Client: A proline sits in a loop just past one strand of my target, a heavy metal-binding domain-containing protein from Eubacterium ventriosum, and my 92-residue minibinder gathers several side chains around it.

Target: MIKTTTDSVEGRPIKEYLGIVSGTDIYLVGGVFGGGLSNQENLYNNATKKAMSLLEAKAAKKGANAIVGISVNVTSPGNANNIIVVITGTAVRIKDLDDTEEDALPEL

Starting binder: SSLRWQLKVLLSGVDVAEKNGKISRRKAREARKFLRKALKNLPGYNLDSVYKEIMKIMGIKSMKDFVKFIREGEDKLEEAEERRRRRRRRHH

Predicted starting complex, target first:
């Protein structure tokens, strides 16, 4: 599945808009502030991967082959130790690759 | 906009919470009033301020419970939007 922050995929027009999808995850940093920057980066990366995975699963269920307009929001509404990662995107079907170009120039 | 969608997610979450008896009718009404106000004046709000206020109105103190509330709202909203999309298409 193609994922992009842009509104389109170059050379593959959007054929159908399948709706907005979002994914949300949380991580806690309060007990690990002394763990350094690499530990904080790992927690953020894991939460981002989880939120993105939820997003992809929802898009795939709708029959999407791409997600466009991806936006990542990070916020801490309670206290600085609880970080919420929210990812949104638009599930779409983009034009399938045309067999004509591949058939015309088969590569070995 | 991302904020507009997330406000709709929260509105759907309030509906789920009220239907399931997790909040009173009074708290649900207060939450919807705030969320609809934010929808009308998007530049005056950001996601952090919206989340803080909704947690306060809803009485949600645990971040795990708040993320569960958000995810239930996401699922409800996405289901409702899918039904609207399918209804439009069946006339073709």
């Amino acid at each position: 599945m193609i994922k992009t922050t842009t509104d389109s995929v170059e050379g593959r027009p959007i054929k159908e808009y399948l709706g907005i999808v979002s994914g949300t995850d949380i991580y806690l940093v309060g007990g690990v502030f002394g763990g350094g920057l690499s530990n904080q980066e790992n927690l953020y990366n894991n939460a981002t991967k989880k939120a993105m995975s939820l997003l992809e699963a929802k898009a795939a269920k709708k029959g999407a082959n791409a997600i466009v307009g991806i936006s990542v929001n990070v916020t801490s509404p309670g206290n600085a130790n609880n970080i919420i990662v929210v990812i949104t995107g638009t599930a779409v079907r983009i034009k399938d690759l045309d067999d004509t170009e591949e058939d015309a120039l088969p590569e070995l | 906009s991302s904020l507009r969608w997330q406000l709709k997610v929260l509105l759907s979450g309030v509906d789920v919470a009220e239907k399931n008896g997790k909040i009173s009718r009074r708290k649900a009404r207060e939450a919807r009033k705030f969320l609809r106000k934010a929808l009308k004046n998007l530049p005056g709000y950001n996601l952090d301020s919206v989340y803080k206020e909704i947690m306060k109105i809803m009485g949600i103190k645990s971040m795990k419970d708040f993320v569960k509330f958000i995810r239930e709202g996401e699922d409800k909203l996405e289901e409702a939007e899918e039904r609207r999309r399918r209804r439009r298409r069946r006339h073709h």

Consultant: That is target P77. Binder helices 1, 3 and 4 meet the target's strands and this loop, and helix 4 also reaches lysines on a target helix. These structures are computed, so every binding effect is a prediction rather than a measurement.

Client: What does the binder variant V67A/R71K do?

Consultant: V67 rests against target I26 and I84, while R71 bonds to the target's T24 backbone and pairs with D25. The variant is predicted to bind worse. Alanine keeps only I26 and lysine just grazes T24, so either loss could be responsible.

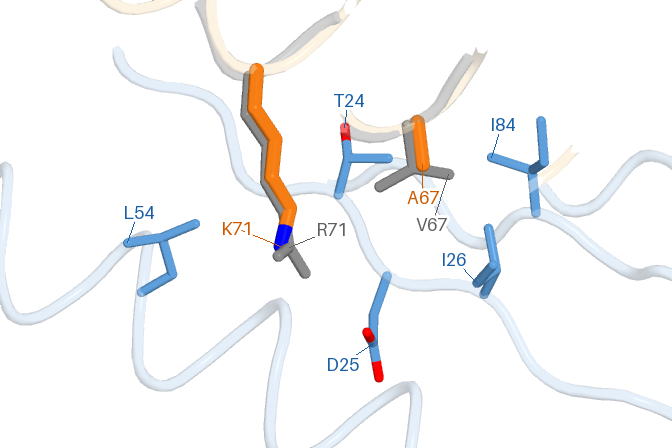
V67A/R71K near target T24, D25, I26 and I84, with old side chains gray, new ones orange and target residues blue. Dashes in these pictures mark polar contacts in a single prediction; the description keeps to bonds found in a majority of the models.

Client: And E74Y?

Consultant: E74 hydrogen-bonds to target S22 and T24 and forms a salt bridge with K58. The modelled interaction gets much weaker. No reliable placement emerges; perhaps a bulky, neutral ring cannot fit this polar network.

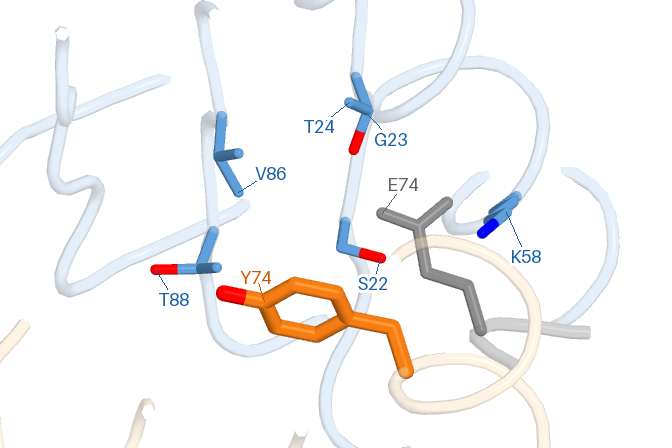
E74Y beside target S22, T24 and K58.

Client: What about S2G/R71A?

Consultant: S2 hydrogen-bonds to target N73, and R71 holds target T24 and D25. The predicted effect is negative. Neither replacement keeps a lasting contact, and binder K52 leaves target P77, so the blame cannot be assigned to one mutation.

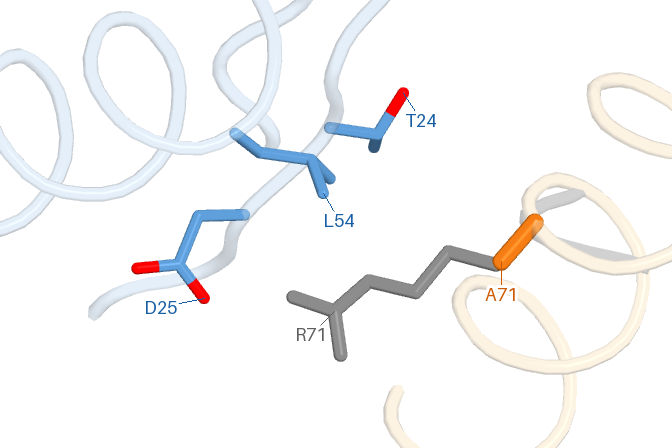
R71A beside target T24, D25 and L54.

Client: How does E82Q fare?

Consultant: E82 forms a salt bridge with target K62. The mutation is predicted to be damaging. Glutamine still hydrogen-bonds to K62, but binder R85 loses its bridge to target E16. Charge pairing probably steadies this end of helix 4.

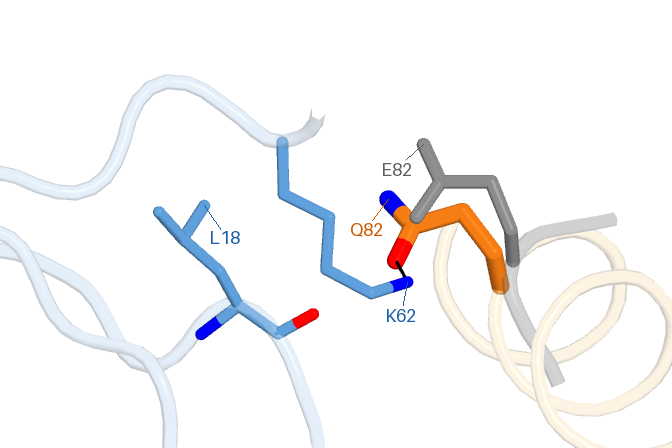
E82Q with target L18 and K62.

Client: And D48Q/E78S?

Consultant: D48 hydrogen-bonds to target T75; E78 bonds to the target's S22 backbone and pairs with K58. This variant is predicted to bind more tightly and becomes the current lead. Q48 lies against target S76 and bonds to its backbone, S78 only brushes target K58 and K62, and binder R71 gains packing with target L54. The new contacts may outweigh those lost, but neither mutation is isolated.

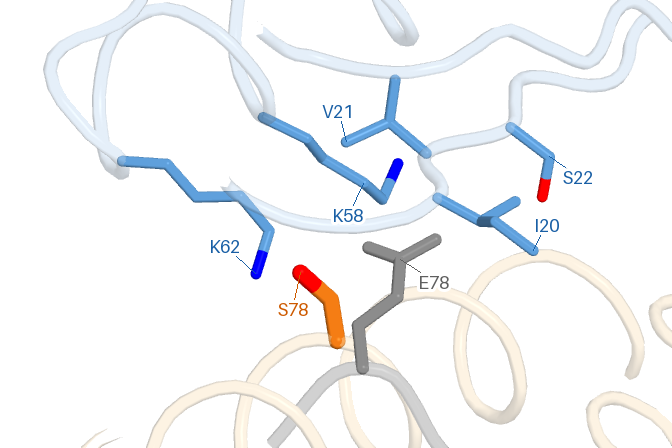
E78S near target S22, K58 and K62.

Client: What happens with Q6I/V9K?

Consultant: Q6 leans on target V86, and V9 hardly reaches target S22. The pair is predicted to be severely damaging. The binder finds no dependable position, which leaves the cause unclear, though lysine may be hard to accommodate against the strands.

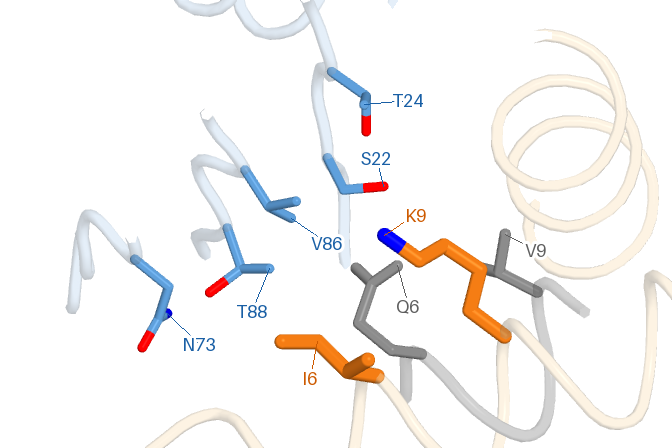
Q6I/V9K facing target S22, N73 and V86.

Client: And V9E/R71M?

Consultant: V9 skims target S22, while R71 now engages target T24, D25 and L54. Predicted binding is far worse, with no trustworthy arrangement to inspect. Methionine cannot replace arginine's polar bonds, but the new charge at binder position 9 could also matter.

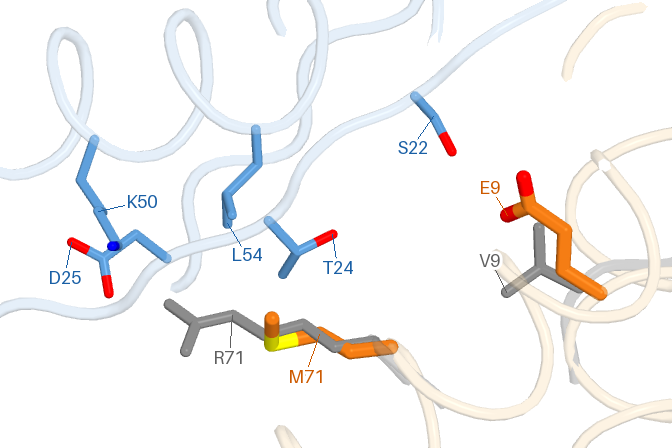
V9E/R71M laid onto the earlier design's pose, near target S22, T24, D25 and L54.

Client: What of F66M/V67I?

Consultant: Both original residues touch target I84, and V67 also touches I26. The pair is predicted to be tolerated, with no real gain, so it is not kept. M66 has no stable contact, while I67 spreads over target T24, D25 and I26, possibly compensating.

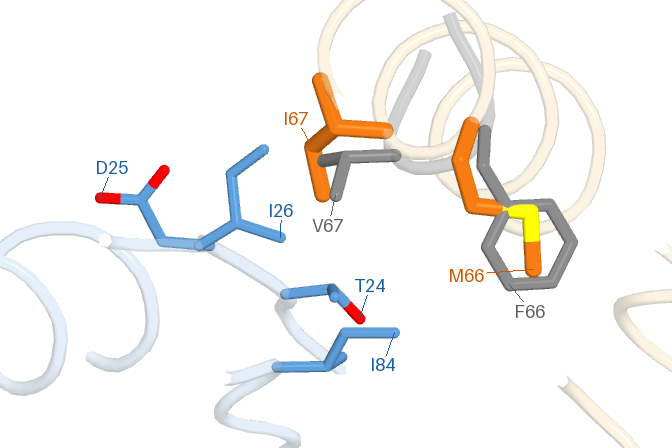
F66M/V67I with target T24, D25, I26 and I84.

Client: How about L47Q/R71E?

Consultant: L47 sits against target N73, and R71 has its links to target T24, D25 and L54. The predicted effect is strongly negative, and the binder's placement is uncertain. Glutamate may repel D25. Every variant replacing R71 fares worse, although each carries a second mutation.

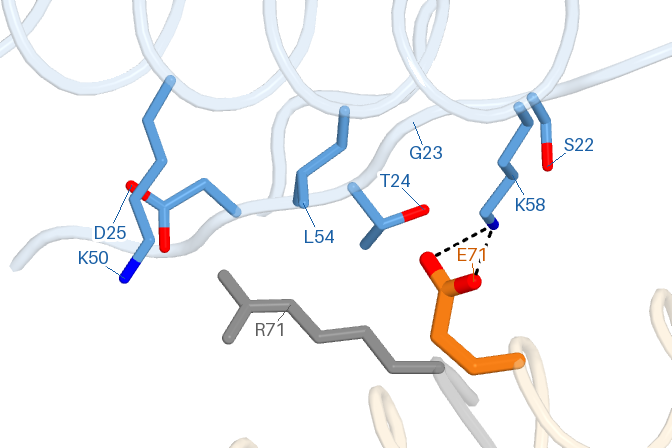
R71E among target T24, D25, K50 and L54.

Client: And Q48T/Y51F?

Consultant: Q48 bonds to the target's S76 backbone, and Y51 covers target T75, P77, I84 and V86. The modelled interaction gets stronger, making this the current lead. T48 hydrogen-bonds to T75, F51 keeps the tyrosine's partners, and binder S2 regains a bond to target N73. Phenylalanine may suit this largely nonpolar patch better, though threonine could equally deserve the credit.

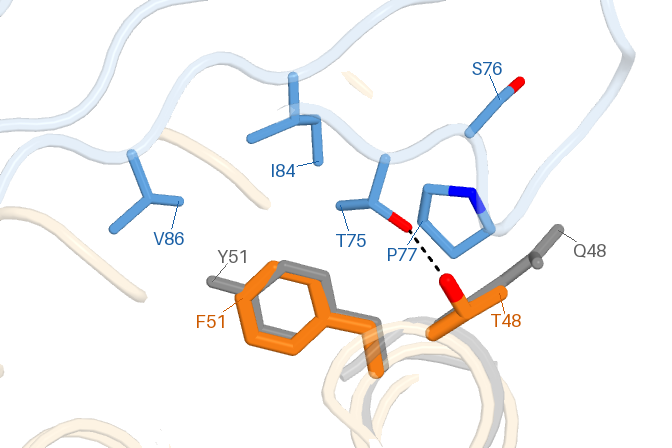
Q48T/Y51F against target T75, S76, P77, I84 and V86.

Client: What does W5V/S78Q do?

Consultant: W5 lies on target I20 and hydrogen-bonds to S22; S78 lightly touches target K58 and K62. The variant is predicted to bind much more weakly. V5 meets target I20 and T88, and Q78 engages both lysines, but binder E82 and R85 lose their salt bridges and R71 leaves target L54. Those wider losses may explain the decline.

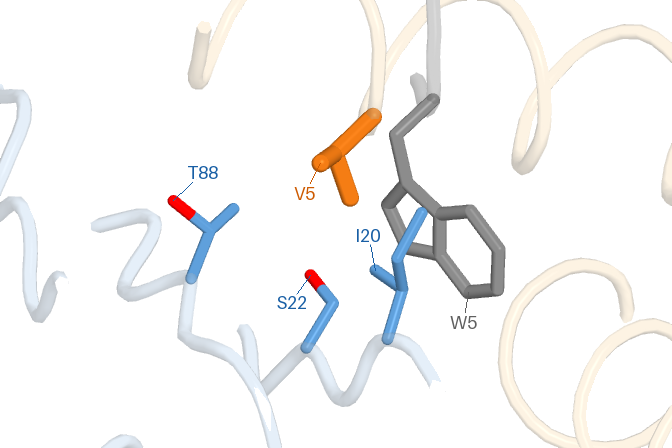
W5V near target I20, S22 and T88.

Client: And E82R?

Consultant: E82 pairs with target K62 in the current lead. Reversing the charge is predicted to be damaging. Arginine merely grazes target K61. Together with E82Q, this suggests that the lysine-rich surface prefers an acidic partner.

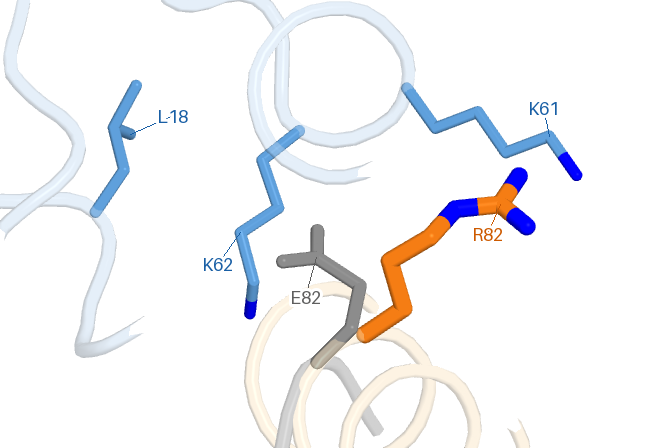
E82R beside target L18, K61 and K62.

Client: What about K52Q?

Consultant: K52 rests on target P77. Predicted binding is essentially unchanged, and the current lead stays. Glutamine keeps that packing and adds a bond to the proline's backbone, so the positive charge seems dispensable.

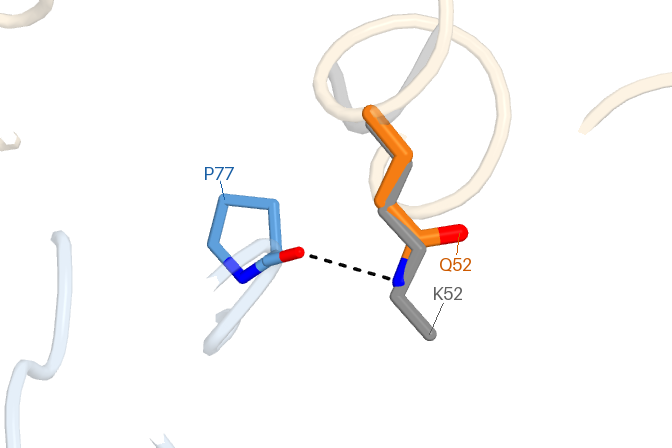
K52Q beside target P77.

Client: How does R85Y fare?

Consultant: R85 forms a salt bridge with target E16 and lies along L18. The modelled interaction gets weaker. Tyrosine makes only glancing contact with target Y17 and L18, apparently replacing neither the charge nor the packing.

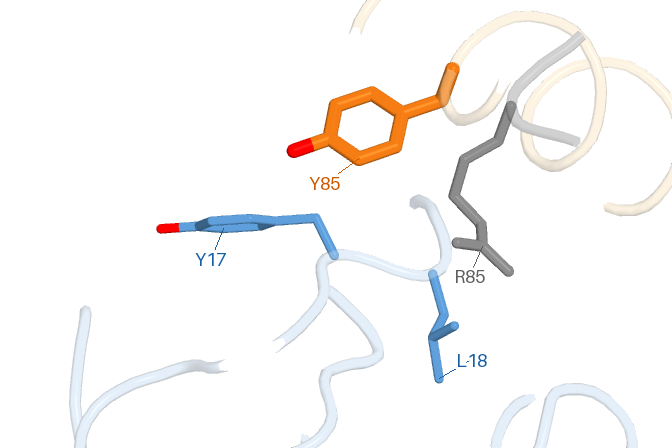
R85Y near target Y17 and L18, with the old binder laid onto the new pose.

Client: And L47N?

Consultant: L47 now packs against target T75. The variant is predicted to bind worse. Asparagine hydrogen-bonds to target N73, while binder S2, Q6 and M55 lose their respective contacts with target N73, V86 and P77. It may compete with S2 and shift the neighboring packing.

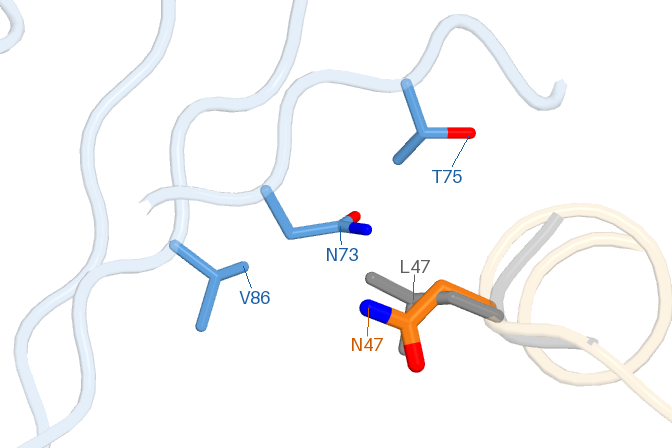
L47N with target N73, T75 and V86.

Client: What happens with W5N/M63N?

Consultant: W5 contacts target I20 and S22, and M63 nestles among target I26, P77, N82 and I84. The predicted effect is neutral, so neither is kept. N5 touches target I20 and T88, while N63 bonds to target S76 and the G78 and N82 backbones. Binder F51 and F66 both leave I84. Gains may balance losses, and tryptophan is evidently replaceable in this combination.

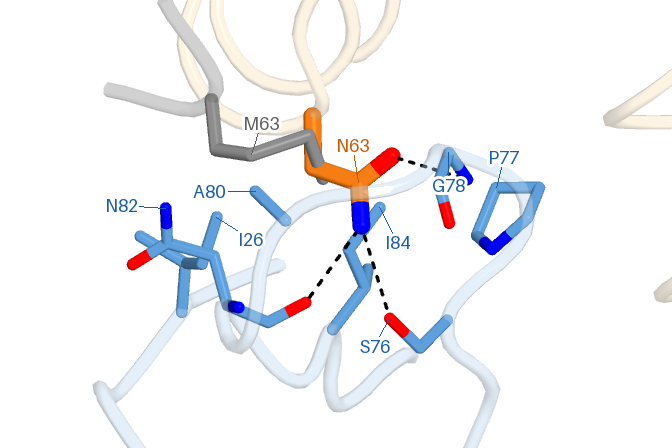
M63N among target S76, P77, G78, N82 and I84.

Client: And Q6K/I70M?

Consultant: Q6 contacts target V86, and I70 contacts target T24. The pair is predicted to be highly damaging. Both contacts survive and K6 adds target N73, but binder V67 loses target I84 and binder E74 loses its bridge to target K58. These shifts do not clearly explain so large a drop.

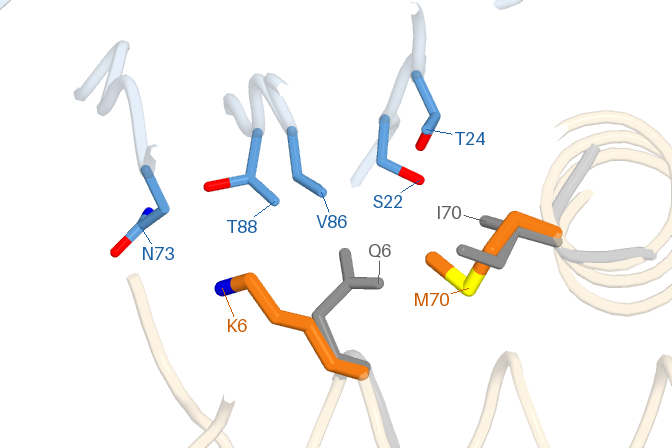
Q6K/I70M facing target T24, N73 and V86.

Client: What does M63D do?

Consultant: M63 packs among target I26, P77, N82 and I84. The mutation is predicted to be advantageous and joins the current lead. Aspartate touches target G78 and hydrogen-bonds to N82 and the N79 backbone. Binder M55 also reaches G78, though F51 loses target I84. A short carboxylate probably suits the loop's hydrogen-bond donors.

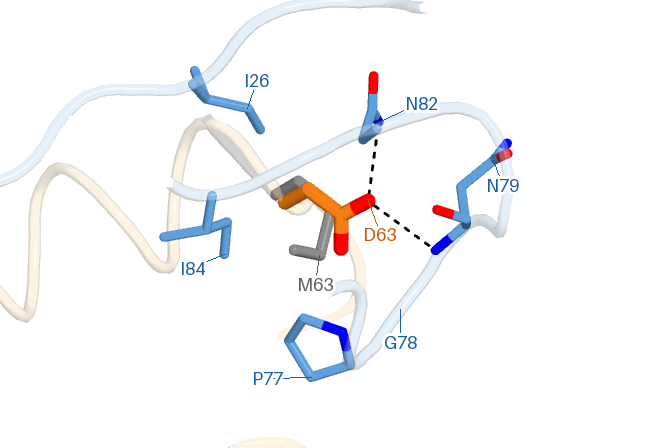
M63D beside target P77, G78, N79 and N82.

Client: And K64L?

Consultant: K64 scarcely reaches target I26. The modelled interaction stays about the same, so lysine remains. Leucine is just as peripheral, which likely explains the indifference, although binder R85 loses its packing with target L18.

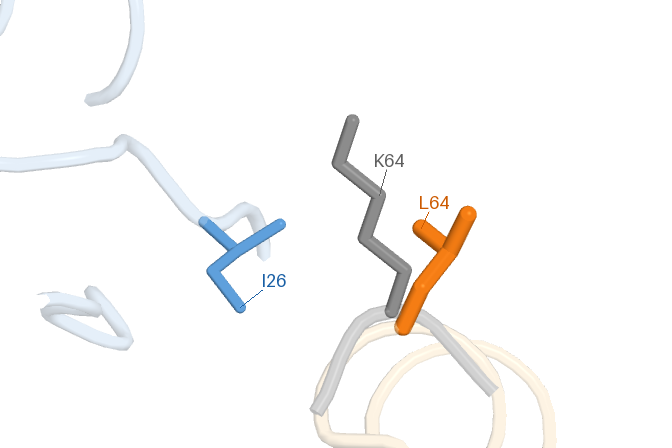
K64L near target I26.

Client: Which design comes out best overall?

Consultant: The one carrying D48T/Y51F/M63D/E78S relative to the start. It is predicted to bind far better, with a confidently modelled interface.

Final binder: SSLRWQLKVLLSGVDVAEKNGKISRRKAREARKFLRKALKNLPGYNLTSVFKEIMKIMGIKSDKDFVKFIREGEDKLSEAEERRRRRRRRHH

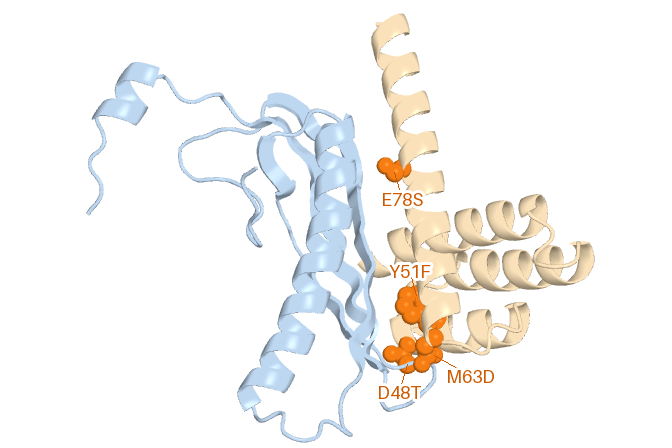
The whole final complex, with the target pale blue, the binder pale orange and side chains that differ from the start as orange spheres.

Client: So what does this target want from a binder?

Consultant: Around target T75 and P77, the predictions favor nonpolar packing from binder L47, F51 and M55, with T48 supplying a hydrogen bond and D63 accepting bonds from the neighboring loop. Along helix 4, they favor hydrophobic side chains at binder positions 67 and 70, followed by matched charges: binder R71 for target D25, E82 for target K62 and R85 for target E16, with binder E74 bonding to target T24.

They argue against removing those charges, or placing tyrosine at binder position 74 or asparagine at 47. Mutations at binder positions 6 and 9 also warrant caution, although that evidence comes only from paired changes. Binder positions 52 and 64 appear to leave more freedom.